# A nanobody against a Pseudomonadales thioredoxin-type protein

The target is a thiol-disulfide isomerase or thioredoxin from Pseudomonadales, possibly a single domain of it.

Target sequence: MLNIWATWCLPCREEMPTLDSLQAQLGGEQFEVVALSVDHAGISVVEKFYRKTGIQHLRQYIDPSTLATSTLGIEGVPTTLLIDHNGREIGRLVGAAEWDSPAMMDLMTRAIDGIRN

Starting nanobody: QVQLQESGGGLVQAGGSLRLSCAASGGTSSLKEMAWFRQAPGKAREFAAGIRISSGSTDYEDSVKGRFTISRDNAKNTMYLQMNSLKPEDTAVYYCAATPFYLRNLEDLENAGQYWGKGTQVTVSS

Predicted starting complex, target first:
């Protein structure tokens, strides 16, 4: 799962704790939440945000050139992509979500189990 | 939290028609795509028809093309499946599904469907 976000984006900041929770519960060999920042100011603003908000399980990723977002056709943040094991996009969600809700957890668990079988 | 309610199922003679409805309620503004799936006795659940909410684009399983028409009333948050020229092979439980994801293939709602209805029985007698 690939999340495109920025520290200046209010809806992005509001959903980040739920992404961290999702990573904590489902992260492993078959699933990772990749939170890719598009902050031009560099990785230090991401580090500050993680410290202030208590993010513990998400790794820090940044694309300050926005090359990845341009290639993926990202028009706004936050945008989240579902990526299969071959690196192919199977779907995307535009806008914020409650990523650790029971319905979302069930959806992601089914997707992971489909890969195992 | 979105809730989906199917209606319009029933018993119909071969060659007849039925119109299924899927009424969506709750936080429906987040929904991007909806579809109908069906499960015949002893078979796996399969994609029947899907619709992209914003564009109105549709997709159909080959065995129903030309007989089934999916549509949506945006004002009522209701998706429809018009089923014409029904065959005994169309006998199944029909499920409505919805997702906040924009999917490359609407068939992927089987795995990326966040919300599902309880199903409505369609029985086509010979």
């Amino acid at each position: 799962m690939l999340n495109i976000w920025a520290t200046w984006c209010l809806p992005c900041r509001e959903e980040m704790p739920t992404l961290d929770s999702l990573q904590a519960q489902l992260g492993g060999e078959q699933f990772e939440v990749v939170a890719l920042s598009v902050d031009h100011a560099g990785i230090s603003v991401v580090e500050k945000f993680y410290r202030k908000t208590g993010i513990q399980h998400l790794r820090q990723y940044i694309d300050p050139s926005t090359l990845a977002t341009s290639t993926l056709g990202i028009e706004g943040v936050p945008t989240t992509l579902l990526i299969d094991h071959n690196g192919r996009e199977i779907g995307r969600l535009v806008g914020a979500a409650e990523w650790d809700s029971p319905a979302m957890m069930d959806l992601m668990t089914r997707a992971i189990d489909g890969i195992r079988n | 939290q979105v809730q989906l309610q199917e209606s319009g199922g029933g018993l119909v003679q071969a060659g007849g028609s039925l119109r299924l409805s899927c009424a969506a309620s709750g936080g429906t503004s987040s929904l991007k795509e909806m579809a109908w799936f069906r499960q015949a006795p002893g078979k796996a659940r399969e994609f029947a028809a899907g619709i992209r909410i914003s564009s109105g684009s549709t997709d159909y399983e080959d065995s129903v093309k030309g007989r089934f028409t999916i549509s949506r009333d945006n004002a009522k948050n209701t998706m429809y499946l018009q089923m014409n020229s029904l065959k005994p092979e169309d006998t199944a439980v029909y499920y409505c599904a919805a997702t906040p994801f924009y999917l490359r293939n609407l068939e992927d709602l089987e795995n990326a469907g966040q919300y599902w209805g309880k199903g409505t029985q369609v029985t086509v007698s010979s």

Residues are numbered sequentially along each chain, without an antibody scheme. Every structure and outcome here is computed, and no binding has been measured.

The nanobody sits on the target through its CDR3 loop. Its Phe101 lies among the target's Leu82, Arg92, Leu93, Trp99, Met104 and Leu107, with the binder's Pro100 also against Leu93. Binder Tyr102 and Arg104 form backbone hydrogen bonds with target Arg92 and Ile90, respectively, and Arg104 makes a salt bridge to target Glu89. Farther along, binder Gly113 and Gln114 meet a target helix.

Each step makes substitutions in the nanobody and compares the variant with the incumbent, the best design so far.

## The strand-facing stretch of CDR3

Step 1. What does L103N do?

Result: The variant is predicted to bind far worse. Binder Leu103 only grazes the target's strand residues Ile90 and Gly91, yet with asparagine the complex cannot be modelled reliably. Such light contact does not explain so large a loss.

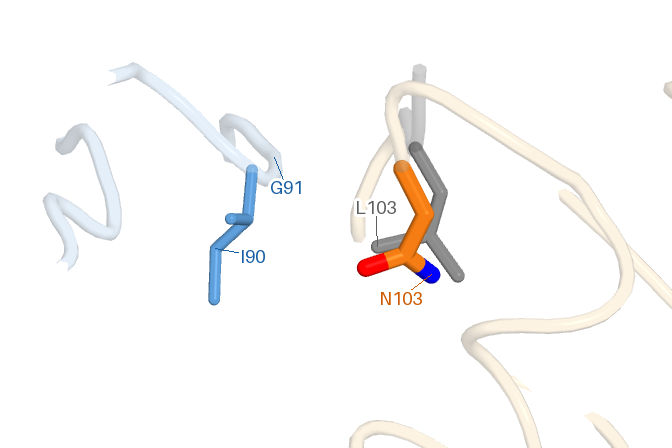
L103N near target Ile90 and Gly91, overlaid on the earlier pose, with the old side chain gray, the new one orange and target residues blue. In every panel, a dashed line is a polar contact in that particular model; a bond that most other predictions lack is treated as absent in the text.

Step 2. How does L103F fare at the same position?

Result: It is predicted to bind worse. Phenylalanine keeps the position nonpolar but gives no dependable pose. Since both a polar and an aromatic replacement lose, leucine's particular shape may help support the loop.

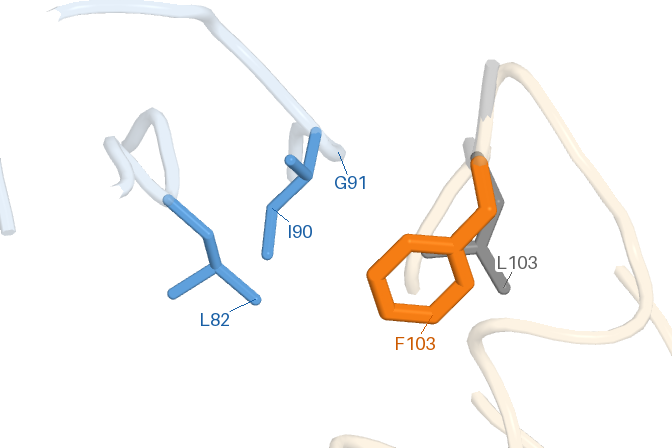
L103F beside target Leu82, Ile90 and Gly91.

Step 3. What follows from F101N?

Result: Predicted binding is worse. The binder's ring spans a largely hydrophobic patch that includes target Leu82, Leu93 and Trp99, whereas the asparagine variant has no reliable placement. A small polar amide probably covers this surface poorly.

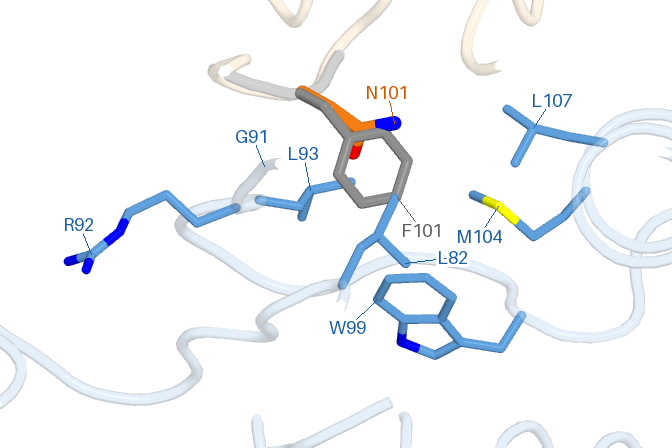
F101N overlaid on the earlier pose, among target Leu82, Leu93, Trp99 and their neighbours.

Step 4. What happens when P100W and G113D come together?

Result: The pair is predicted to bind far worse. In the incumbent, Pro100 rests against target Leu93, and the Gly113 backbone hydrogen-bonds to target Arg110. The variant's pose is uncertain. Either tryptophan's bulk or the loss of glycine's backbone freedom could be responsible.

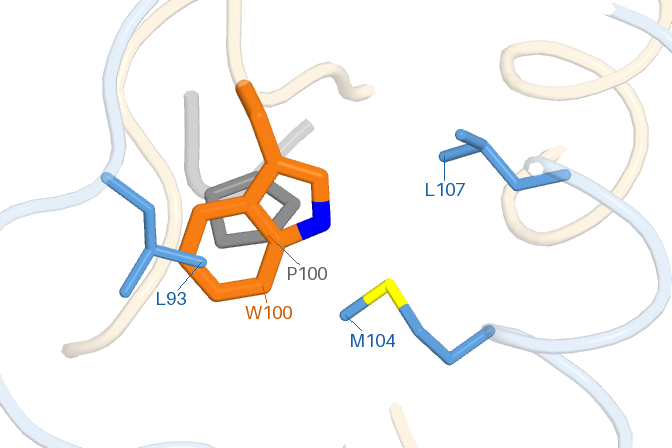
P100W overlaid on the earlier pose, near target Leu93, Met104 and Leu107.

Step 5. How does Y102L with G113N compare?

Result: This variant is expected to bind worse. Binder Tyr102 lies against target Val94 while bonding to the Arg92 backbone, and Gly113 bonds to target Arg110. Leucine and asparagine could in principle keep those backbone bonds, but no trustworthy pose emerges, and their effects cannot be separated.

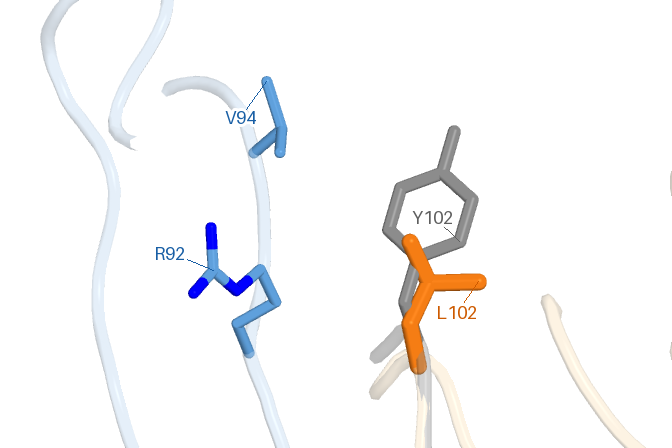
Y102L beside target Arg92 and Val94.

Step 6. What is the effect of F101E?

Result: The design is predicted to bind far worse. The ring's contacts with the hydrophobic patch give way to an unresolved pose. Burying a carboxylate among leucines is likely costly, even with target Arg92 nearby. The starting design remains the incumbent.

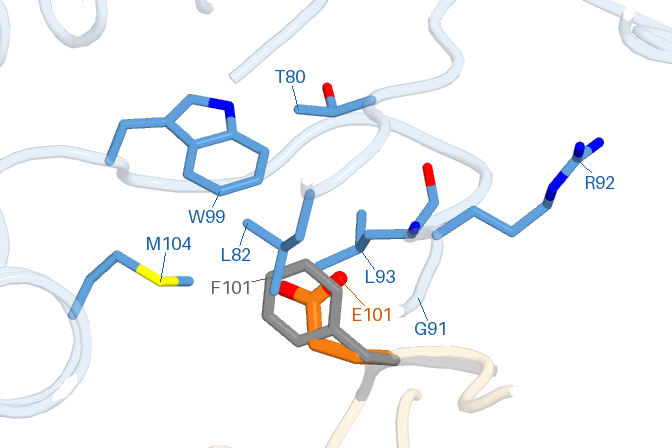
F101E overlaid on the earlier pose, with target Leu82, Arg92, Leu93 and Trp99 among the residues drawn.

## The helix and the neighbouring strands

Step 7. What does N111Y do?

Result: It is predicted to bind better and becomes the incumbent. Binder Asn111 only brushes the target helix at Leu107 and Arg110, while tyrosine settles against target Ile90 and Ala111. Covering this nonpolar surface between strand and helix apparently outweighs the accompanying loss of the salt bridge from binder Arg104 to target Glu89.

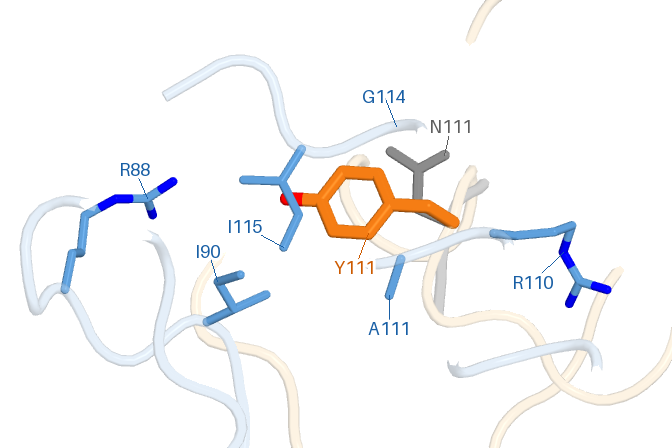
N111Y amid target residues including Ile90, Arg110, Ala111 and Gly114.

Step 8. What comes of combining F101Q and Y111S?

Result: Predicted binding is far worse, so the incumbent stays. Phe101 covers the patch around target Leu93, and Tyr111 covers target Ile90 and Ala111. With both rings exchanged for polar side chains, the binder cannot be placed with confidence. Lost nonpolar contact is a plausible cause, though each substitution's share is unknown.

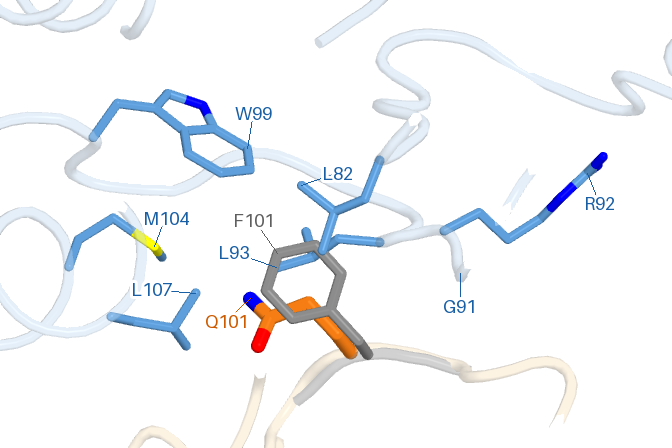
F101Q overlaid on the earlier pose, among target Leu82, Leu93, Trp99 and nearby residues.

Step 9. How do R104I and D108K perform together?

Result: They are predicted to bind about as well as the incumbent and are not carried forward. Binder Ile104 keeps the backbone bond to target Ile90 and trades side-chain contact with Glu89 for contact with Ile90. Lys108 only skims Ile90, against which Asp108 rests. Elsewhere, binder Tyr111 gains target Arg110 and binder Tyr102 loses target Val94, so the changes may cancel.

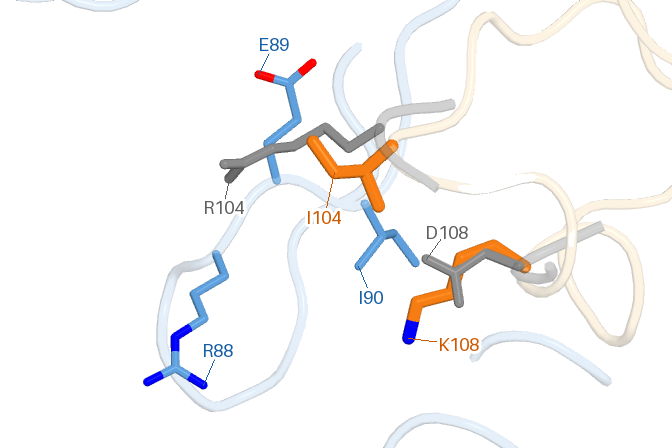
R104I and D108K near target Arg88, Glu89 and Ile90.

Step 10. What happens with E110R and A112L?

Result: This design is predicted to bind far better and takes over as incumbent. Binder Ala112 scarcely reaches target Leu82 and Leu107, whereas leucine presses against Leu82, plausibly filling spare hydrophobic space. Binder position 110 has no persistent target contact as glutamate or arginine.

Nearby, binder Arg104 shifts its side-chain contact from target Glu89 to Ile90, and binder Tyr111 gains target Arg110. Binder Asp108 and Gln114 lose target Ile90 and Ala103, respectively. The contacts point toward Leu112, but it is not tested alone.

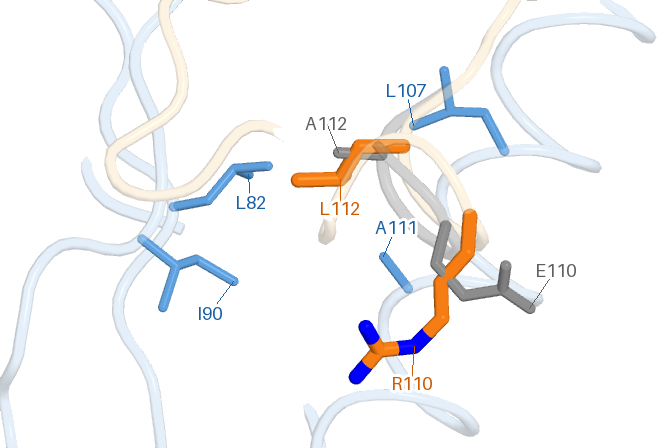
A112L and E110R, shown with target Leu82, Ile90, Leu107 and Ala111.

Step 11. What does R110N then do?

Result: Predicted binding is essentially unchanged, and the incumbent keeps its arginine. The asparagine makes only glancing contact with the target's own Arg110. A positive charge at binder position 110 thus seems unnecessary, although removing the original glutamate could still have mattered.

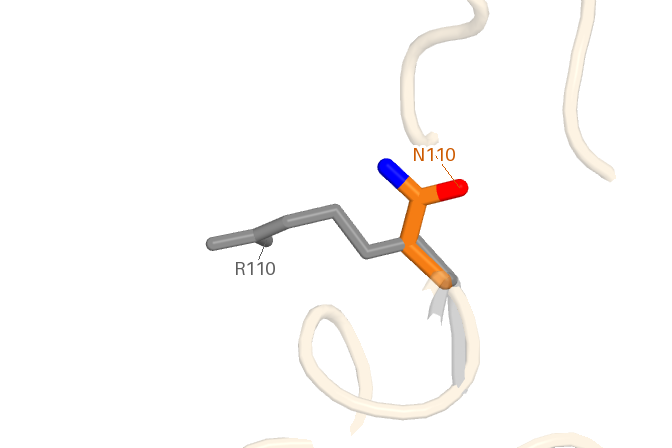
R110N, with no target residue close enough to be drawn.

## The patch around target Leu93

Step 12. How does F101Y with G113H fare?

Result: The pair is predicted to bind far worse. The incumbent has Phe101 in the hydrophobic patch and Gly113 bonded to target Arg110, but the variant has no credible pose. Tyrosine's hydroxyl may be hard to bury, or histidine may crowd the helix. This step cannot tell which.

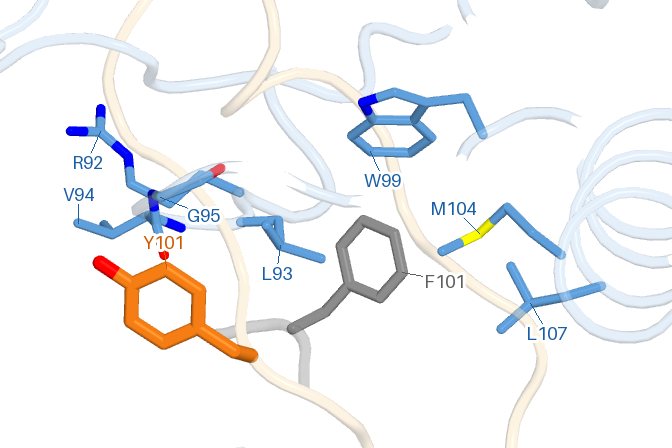
F101Y overlaid on the earlier pose, near target residues including Leu93, Trp99 and Met104.

Step 13. What is the effect of P100E?

Result: The variant is predicted to bind better and becomes the incumbent. Proline's contact with target Leu93 gives way to a light touch of glutamate on Arg92 and Leu93, and binder Phe101 loses target Met104. These contacts do not explain the gain. A freer backbone or attraction toward Arg92 might contribute, though no salt bridge is seen.

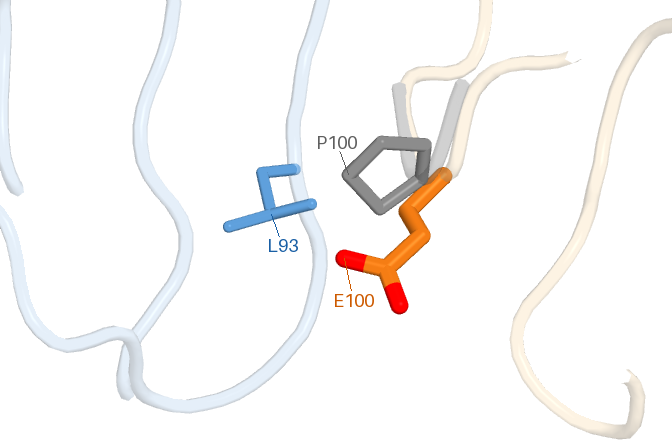
P100E beside target Leu93.

Step 14. What follows from F101V?

Result: Binding is predicted to be far worse. Valine touches target Gly91 and Arg92 but gives up Leu82, Leu93, Trp99 and Leu107, and a new contact between binder Leu112 and target Ala111 does not compensate. Being nonpolar seems insufficient without the reach to fill the patch.

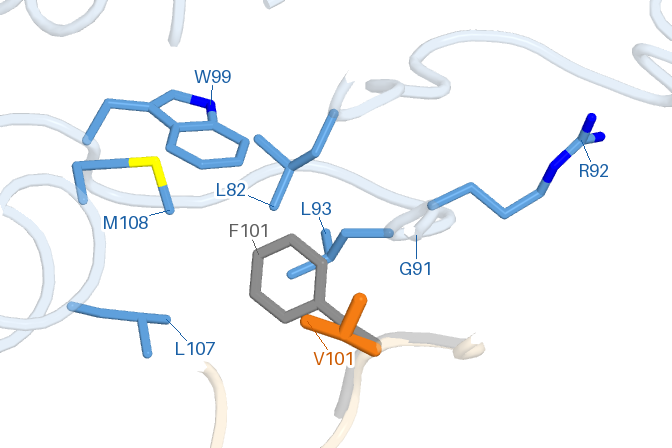
F101V among target residues including Leu82, Gly91, Arg92, Leu93 and Trp99.

Step 15. What does F101E do in the present incumbent?

Result: It is again predicted to bind far worse. Of the ring's partners, glutamate keeps only target Leu93, and the pose shifts. Binder Tyr102 loses its packing with target Arg92 and Val94, and binder Arg104 loses its backbone bond to target Ile90. This suggests that Phe101 helps hold the loop along the strand.

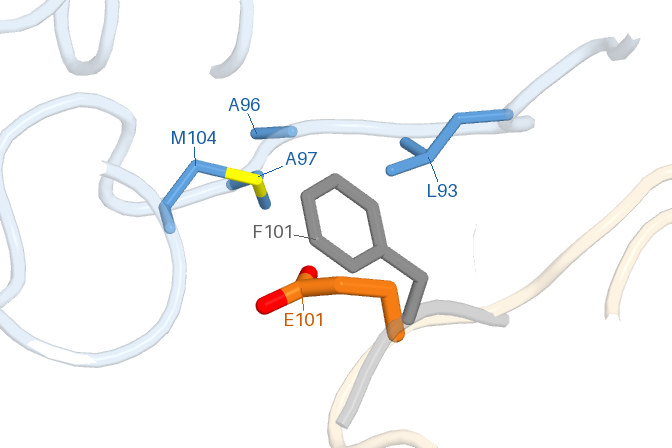
F101E near target Leu93, Ala96, Ala97 and Met104, with the old binder overlaid on the new pose.

## The whole interface

The best design comes from step 13 and carries P100E, E110R, N111Y and A112L. It is predicted to bind far better than the start, with a confidently modelled interface.

Final nanobody: QVQLQESGGGLVQAGGSLRLSCAASGGTSSLKEMAWFRQAPGKAREFAAGIRISSGSTDYEDSVKGRFTISRDNAKNTMYLQMNSLKPEDTAVYYCAATEFYLRNLEDLRYLGQYWGKGTQVTVSS

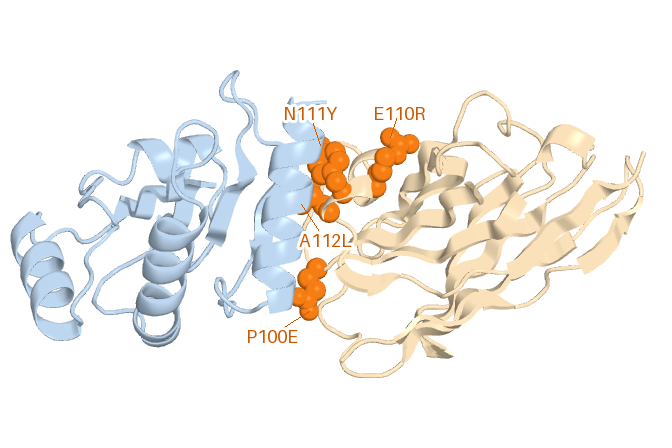
The final complex, with the target pale blue, the binder pale orange and side chains that differ from the start as orange spheres.

The predictions favor phenylalanine at binder position 101, covering target Leu82, Arg92, Leu93, Trp99 and Leu107. They favor keeping the backbone bonds from binder Tyr102 and Arg104 to target Arg92 and Ile90, with leucine between them at 103. The salt bridge to target Glu89 appears dispensable.

On the helix side, they favor tyrosine at binder position 111, against target Arg110, Ala111 and Gly114. Leucine at 112, against target Leu82, is also favored, though it enters together with E110R. Binder position 110 accepts arginine or asparagine, and glutamate is preferred to proline at 100.

The predictions argue against small, polar or charged side chains at 101, and against asparagine or phenylalanine at 103. Keeping Gly113 is the cautious choice: every variant that replaces it is predicted to bind worse, but each also carries a second substitution.